The target is ubiquitin-related modifier 1 homolog.

Target sequence: MSNHLNIIVEFKGGMELLFDNVTKKELSLPVNSGEDGSAPVEWTIKDLINHLKEKHLKERPELFVNDDSIRPGVLILVNDVDWEILGENEYKLADGDKVLFISTLHGG

Starting nanobody, numbered sequentially along its chain: QLQLVESGGGLVQAGGSLRLSCTASGSYIVMGWFRQGPGKEREFVAYIIAKEGSIYYADSVKGRFTISRDNAKNTLYLQMNSLKSEDTAVYYCAAAPQYSNDDFVWGKGTRVTVSS

Co-folded model of the target and the binder:
Amino acid sequence: MSNHLNIIVEFKGGMELLFDNVTKKELSLPVNSGEDGSAPVEWTIKDLINHLKEKHLKERPELFVNDDSIRPGVLILVNDVDWEILGENEYKLADGDKVLFISTLHGG
Amino acid sequence: QLQLVESGGGLVQAGGSLRLSCTASGSYIVMGWFRQGPGKEREFVAYIIAKEGSIYYADSVKGRFTISRDNAKNTLYLQMNSLKSEDTAVYYCAAAPQYSNDDFVWGKGTRVTVSS
């Protein structure tokens, strides 16, 4: 069992501007096997959003999140499937997941 | 590389209807419509997610516009009913390509003018 969850995040529609023009990022997310409390046991989409906000977001957090939730007008696809069908914030990431963030609300 | 071709724009009286078409040359993750009215920024109109067919509309068009697609022709339609003068804009088809990290691919746009 891996101690890390490997996922791909992608940004489109101007979302990449908030992340130093990075359009694709491979993340190795630490997972706690129950012995070290410094990492979560599992990662949800909510955990990923907060991780991106805290560790990778470069500017304008109000364009990515509203408090601790994704801002309205950001579309999230997991393996090309709308996150709303998968449980939204509560979807549990699987190794190899691709998570795409698309802005729908700005002109550039 | 994905290409998009729009058609269907024109002049229509308020309260009227138009149907826009957009044909894609390849596979996409999401495809939809944006519009830019006179003196305004480009704004979202509607999307469809290719894999499961989920559809999203901007609040300003809900109940009046309907998105649909013909997968055999790889074509997306925007049926616009109960048109208002504020719907006057250049309408752009846009898509996120399936197999590319590129941002949205954009069509050239088709003009819709709604007269009072």
């Amino acid at each position: 069992m891996s101690n890390h969850l490997n996922i791909i995040v992608e940004f489109k529609g101007g979302m990449e501007l908030l992340f130093d023009n990075v359009t694709k990022k491979e993340l190795s997310l630490p997972v706690n096997s129950g012995e070290d409390g410094s990492a979560p046991v599992e990662w949800t989409i909510k955990d990923l959003i907060n991780h991106l906000k805290e560790k990778h977001l470069k500017e304008r957090p109000e364009l990515f999140v509203n408090d601790d939730s994704i801002r309205p007008g950001v579309l999230i696809l997991v393996n090309d499937v709308d996150w709303e069908i998968l449980g939204e914030n509560e979807y549990k990431l699987a190794d190899g997941d691709k998570v795409l963030f698309i802005s729908t609300l700005h002109g550039g | 590389q994905l290409q998009l071709v729009e058609s269907g724009g024109g002049l229509v009286q308020a309260g009227g209807s138009l149907r826009l078409s957009c044909t894609a040359s390849g596979s996409y993750i999401v495809m939809g419509w944006f519009r830019q009215g006179p003196g305004k920024e480009r704004e979202f109109v509607a999307y469809i997610i290719a894999k499961e067919g989920s559809i999203y509309y901007a609040d300003s068009v809900k109940g009046r516009f309907t998105i649909s697609r013909d997968n055999a022709k790889n074509t997306l339609y925007l049926q616009m009913n109960s048109l208002k003068s504020e719907d006057t804009a250049v309408y752009y088809c846009a898509a996120a390509p399936q197999y590319s990290n590129d941002d949205f691919v954009w069509g050239k746009g088709t003009r819709v003018t709604v007269s009072s």

All structures and changes in binding here are computed predictions, not measurements.

## Design 1

What is your verdict on E to K at position 52 plus D to A at position 102: tighter, looser or the same binding?

Prediction: Looser. In the starting nanobody, E52 rests against target V81 and I85 and hydrogen-bonds to the backbone of target D82, despite their like charges. Binder D102 makes a backbone hydrogen bond with target K12. The variant cannot be placed reliably, so its contacts offer no explanation.

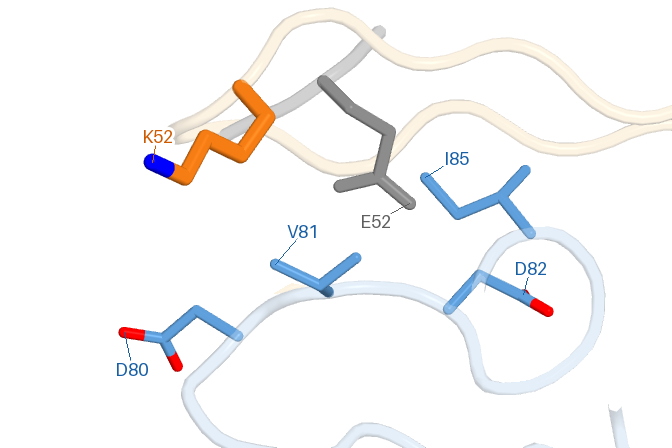
E to K at position 52, with the old side chain gray, the new one orange, and target D80, V81, D82 and I85 blue. Each close-up shows one of several predicted models, with close polar atoms joined by dashes; some don't hold up in repeat predictions, and the text doesn't count them.

## Design 2

Claim: Y to F at position 47 plus E to I at position 52 improves on the running best. Agree or disagree?

Prediction: Agree, it binds better, and both mutations carry forward. I52 still lies against target V81 and I85 but puts no negative charge beside D82. F47 only grazes target I102, whereas Y47 met L75 and T104. Binder S54 gains a hydrogen bond to target D82, and binder S100 loses its backbone bond to target K12. Reduced repulsion may help, though neither mutation is tested alone.

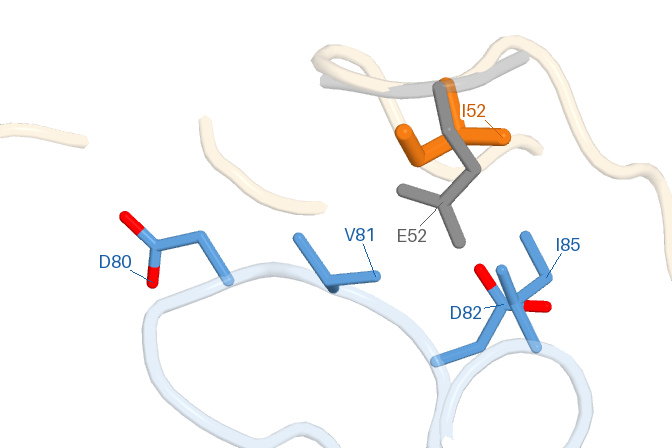
E to I at position 52, beside target V81, D82 and I85.

## Design 3

Which word fits binding after A to S at position 96: stronger or weaker?

Prediction: Weaker. A96 sits against target K12, and the serine variant has no dependable modelled position. A hydroxyl may be a poor neighbor for lysine's hydrocarbon stem.

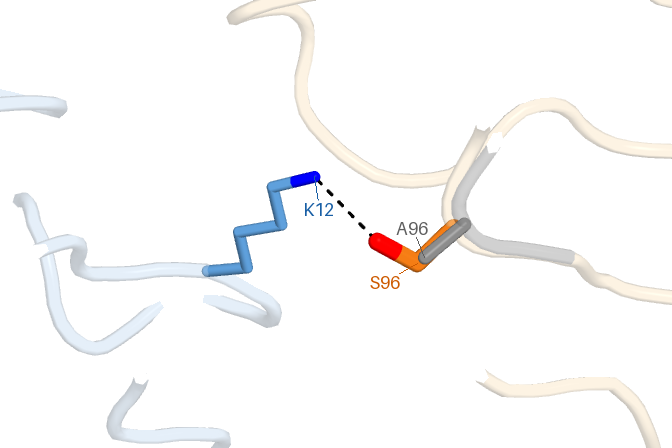
A to S at position 96, beside target K12.

## Design 4

Does I to S at position 52 make a weaker or stronger partner for the target?

Prediction: Stronger, it appears, making this the running best. Serine trades nonpolar contact with target V81 and I85 for a hydrogen bond to D82, while binder F34 picks up target H106. A small, neutral donor seems to suit this acidic loop.

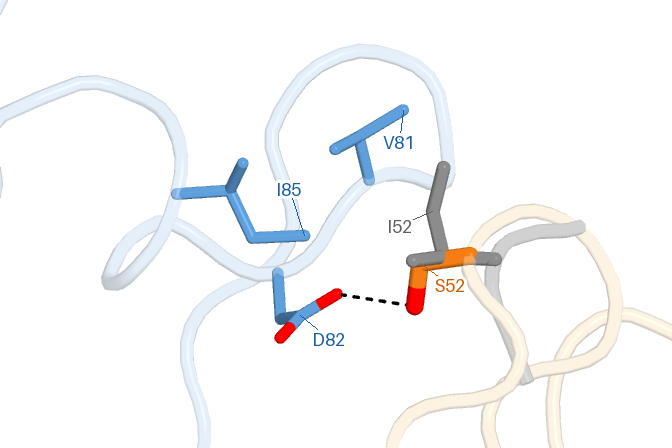
I to S at position 52, near target V81, D82 and I85.

## Design 5

Give a verdict on A to I at position 96: tighter, looser or unchanged?

Prediction: Tighter, so I96 joins the running best. Isoleucine keeps alanine's contact with target K12 and also reaches I102, probably burying more nonpolar surface on the target's strands.

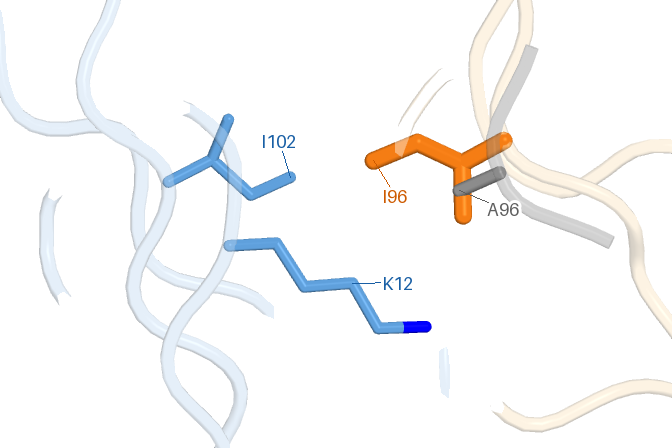
A to I at position 96, with target K12 and I102.

## Design 6

Claim: I to V at position 96 plus D to I at position 103 beats the running best. Do you agree?

Prediction: Disagree; it binds far worse. The shorter V96 retains target K12 but loses I102. D103 leaned on target K12 and hydrogen-bonded to the G13 backbone, while I103 merely brushes K12 and E16. Either loss could matter, and new contacts from binder I49 and N101 do not compensate.

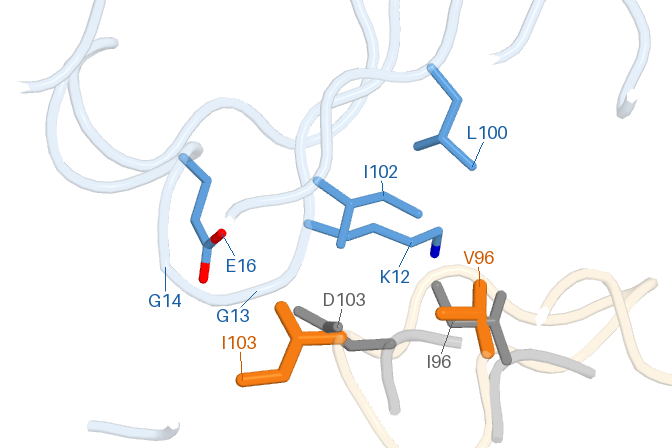
I to V at position 96 and D to I at position 103, with target K12, G13, E16 and I102.

## Design 7

Pick the word for binding with I to D at position 49: stronger or weaker?

Prediction: Much weaker. I49 nestles against target L77 and D82, and no reliable complex emerges with aspartate. An acid would plausibly both lose the hydrophobic contact and repel D82.

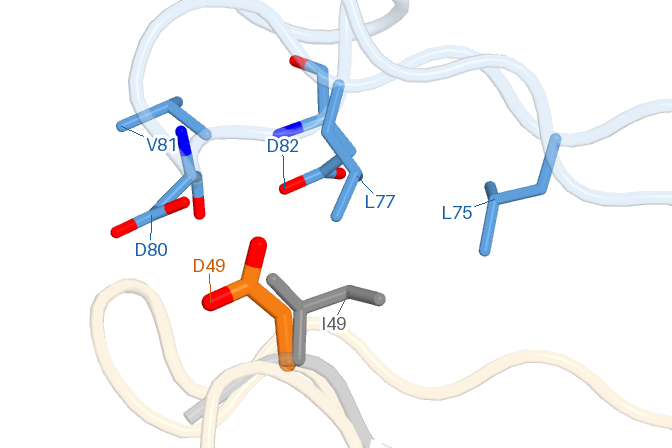
I to D at position 49, overlaid on the earlier design's pose, near target L75, L77 and D82.

## Design 8

Is the nanobody a weaker or stronger partner with D to L at position 103?

Prediction: Far weaker, it appears. Leucine skims target E16, giving up aspartate's contact with K12 and its hydrogen bond to the G13 backbone. Those interactions seem to outweigh the cost of keeping an acid near E16.

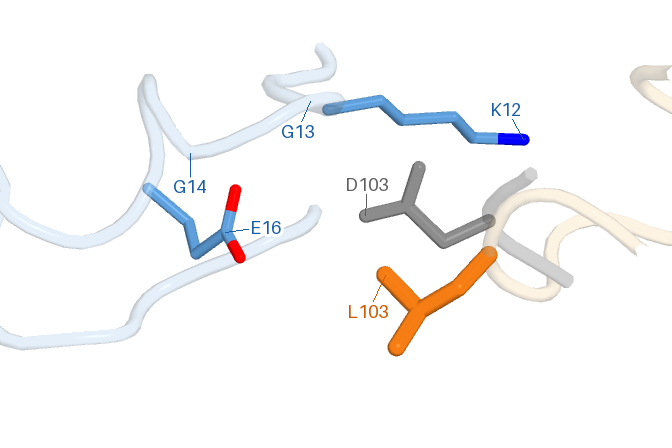
D to L at position 103, beside target K12, G13 and E16.

## Design 9

Tighter, looser or the same: how do you judge Y to D at position 56 plus D to E at position 103?

Prediction: Far looser. Y56 covers target L75, D82 and E84 and hydrogen-bonds to D82, while binder D103 holds the target's G13 backbone. The variant's placement is uncertain. Swapping a ring for an acid among target acids looks costly, but the longer side chain at 103 could also contribute.

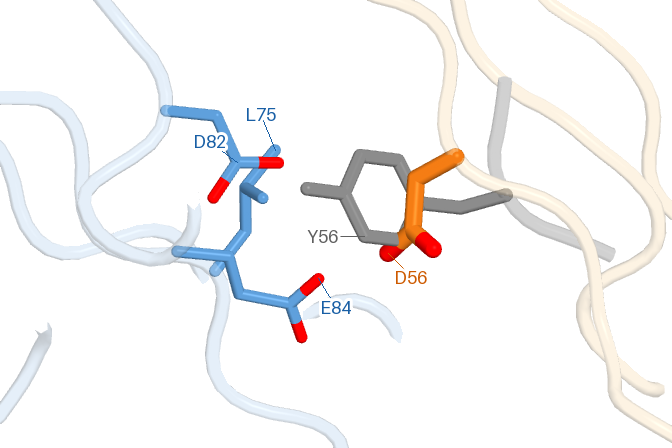
Y to D at position 56, with target L75, D82 and E84.

## Design 10

Claim: K to N at position 51 gives a better binder than the running best. Agree or disagree?

Prediction: Disagree; binding is far worse. K51 lies along target D80 and V81, which asparagine hardly reaches. The hydrogen bond from binder S52 to target D82 also disappears. Lysine's length and positive charge probably both suit this loop.

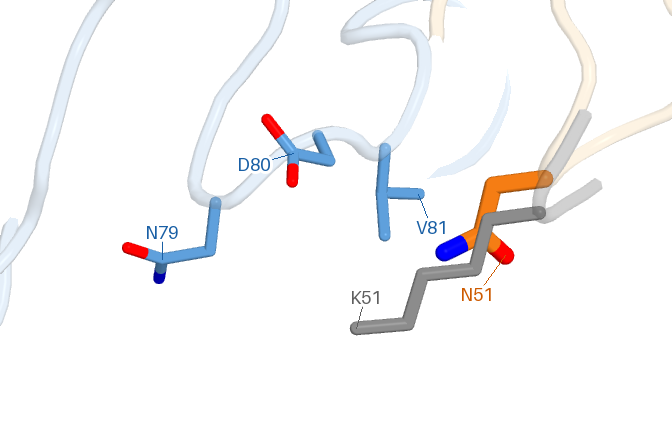
K to N at position 51, near target N79, D80 and V81.

## Design 11

Stronger or weaker: which describes binding with I to V at position 49 plus F to V at position 104?

Prediction: Weaker. V49 preserves the contacts with target L77 and D82. F104 covered target G13 and I102, but V104 only grazes G13. Binder Y56 also loses target L75, although binder F34 and F47 gain contacts. The missing ring is a plausible cause, but the pairing leaves that open.

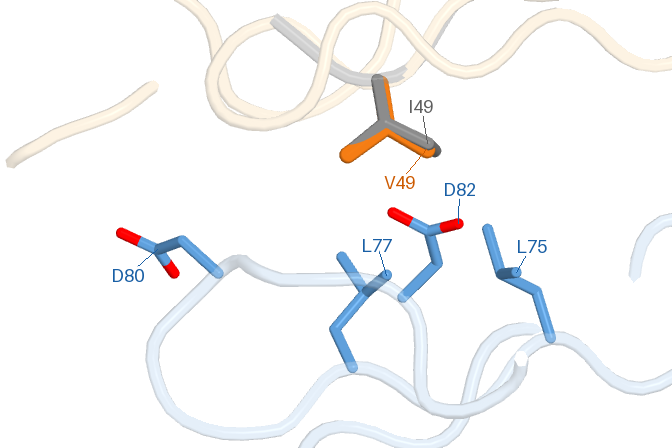
I to V at position 49, with target L75, L77 and D82.

## Design 12

Does V to L at position 30 plus N to D at position 101 yield a weaker or stronger partner?

Prediction: Apparently neither, so the running best stands. V30 scarcely reached target L77 and I102, and L30 settles against I102. N101 brushed target E10 and K12, whereas D101 forms a salt bridge with target K24 while sitting near the like-charged E10. Gains and costs may cancel.

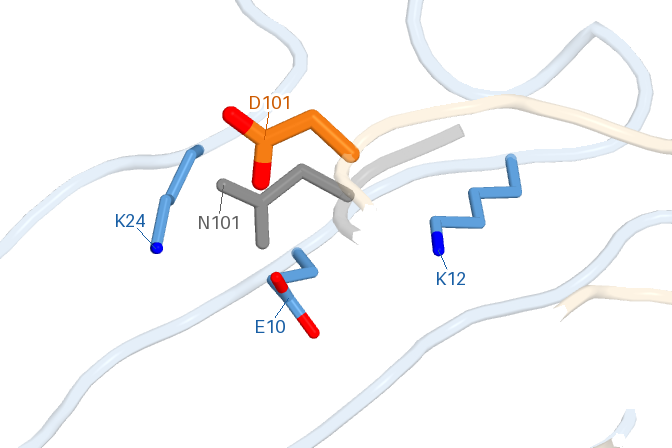
N to D at position 101, near target E10, K12 and K24.

## Design 13

What is the verdict on S to F at position 52 plus I to Y at position 96: tighter, looser or the same?

Prediction: Far looser. F52 exchanges the hydrogen bond to target D82 for contact with V81 and I85. Y96 keeps target K12 but shifts from I102 to L100. Among other adjustments, the backbone bond to target K12 passes from binder D102 to N101. Either ring may be too bulky for its site.

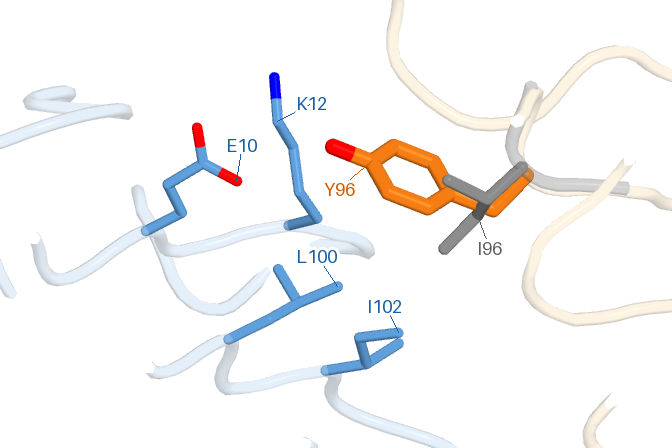
I to Y at position 96, with target K12, L100 and I102.

## Design 14

Claim: K to W at position 51 outdoes the running best. Agree or disagree?

Prediction: Disagree; it binds worse. Tryptophan holds on to target V81 but loses lysine's contact with D80. Bulk seems an incomplete substitute for a flexible, positive side chain beside that acid.

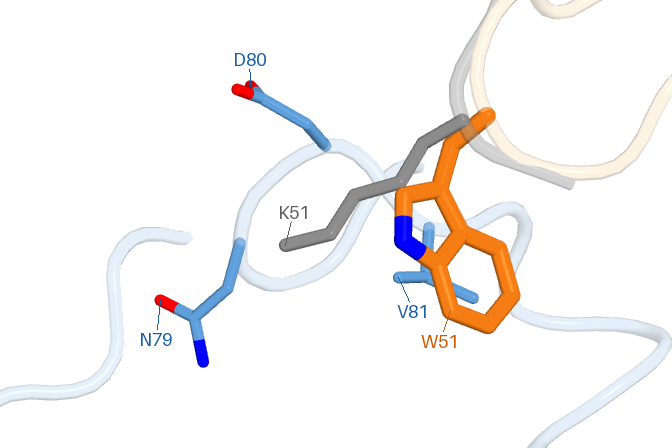
K to W at position 51, beside target N79, D80 and V81.

## Design 15

Choose a word for binding after I to E at position 49: stronger or weaker?

Prediction: Much weaker. Isoleucine met target L77 and D82, while the glutamate variant finds no convincing pose. Both acids fare badly here, which suggests that charge is more of a problem than length.

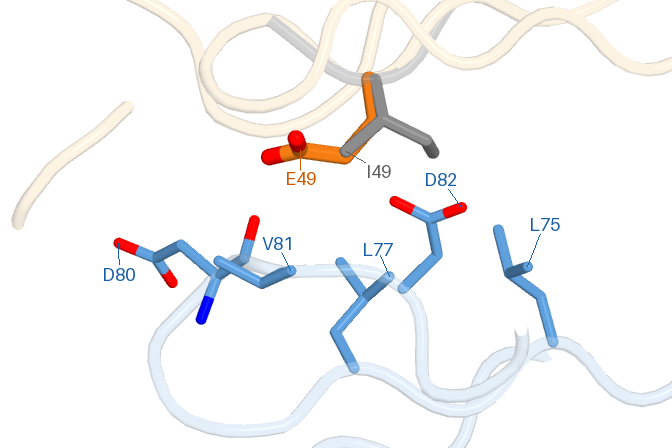
I to E at position 49, overlaid on the earlier design's pose, near target L75, L77 and D82.

## Design 16

Is the variant with Q to R at position 98 a weaker or stronger partner?

Prediction: Apparently neither, and Q98 stays. Arginine turns a glancing contact with target D80 into a salt bridge. The cost of ordering a long side chain and shedding water may offset the attraction.

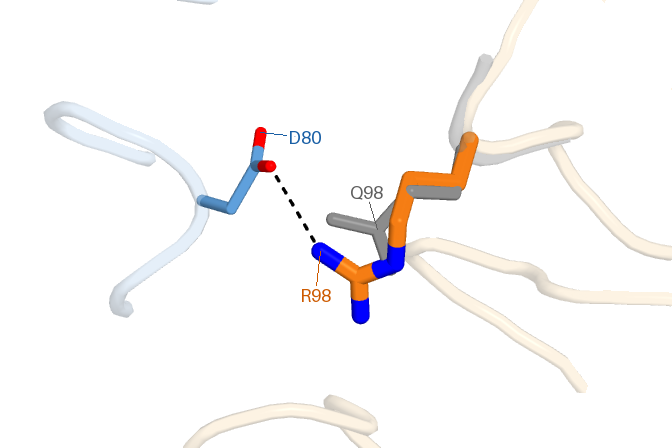
Q to R at position 98, beside target D80.

## Design 17

Give your verdict on V to F at position 30 plus S to N at position 52: tighter, looser or the same?

Prediction: Looser. N52 keeps a hydrogen bond to target D82 and adds contact with I85. Where V30 skimmed target L77 and I102, F30 presses on L75. Binder F47 also gains that leucine as binder Y56 loses it. Crowding is possible, but the contacts do not settle the cause.

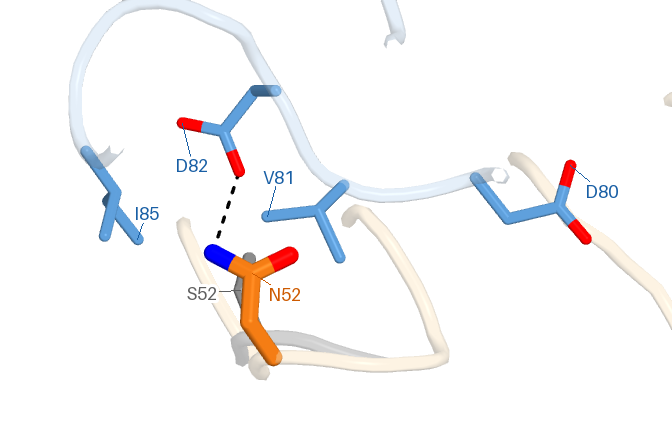
S to N at position 52, with target V81, D82 and I85.

## Design 18

Claim: N to D at position 101, by itself, improves on the running best. Agree or disagree?

Prediction: Disagree; binding is about equal, and N101 stays. Light contact with target E10 and K12 again gives way to a salt bridge with K24, probably offset by repulsion from E10.

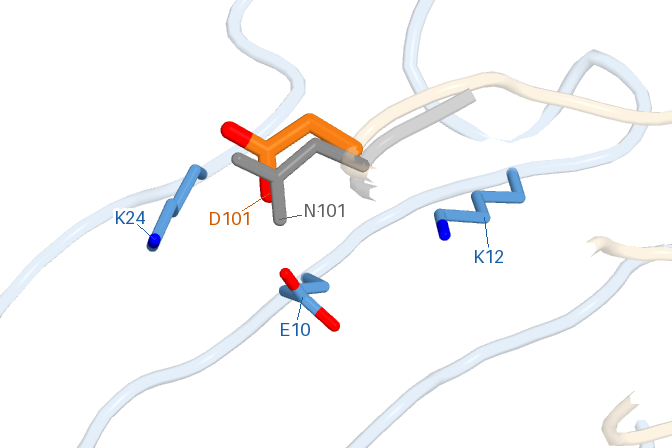
N to D at position 101, beside target E10, K12 and K24.

## What this target wants

The overall best is design 5, predicted to bind far better than the start, with a confidently modelled interface. It carries Y to F at position 47, E to S at position 52 and A to I at position 96.

Its sequence: QLQLVESGGGLVQAGGSLRLSCTASGSYIVMGWFRQGPGKEREFVAFIIAKSGSIYYADSVKGRFTISRDNAKNTLYLQMNSLKSEDTAVYYCAAIPQYSNDDFVWGKGTRVTVSS

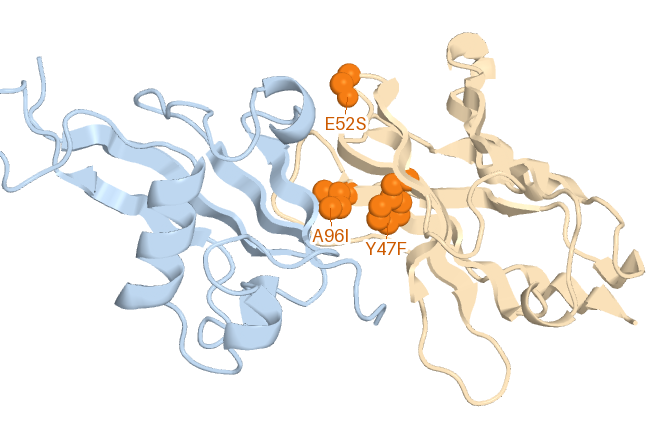
The final complex, with the target pale blue, the binder pale orange and the side chains that differ from the start as orange spheres.

Around the target's acidic D80–D82 loop, the predictions favor neutral hydrogen-bond donors: binder S52, S54 and Y56 all bond to target D82. They also favor a long, positive lysine at binder position 51 and a hydrophobic side chain at 49, against target L77.

Around target K12, G13 and I102, the preferred binder has isoleucine at 96, an aspartate at 103 that bonds to the target backbone, and an aromatic ring at 104. Binder F44 and F47 add contact with target T104.

The predictions argue against acids at binder position 49, asparagine or tryptophan at 51, serine at 96 and hydrophobic replacements at 103. Adding rings at 52 and 96, or removing them at 56 and 104, also looks unfavorable, though that evidence comes only from paired mutations. Extra salt bridges from 98 or 101 bring no predicted gain.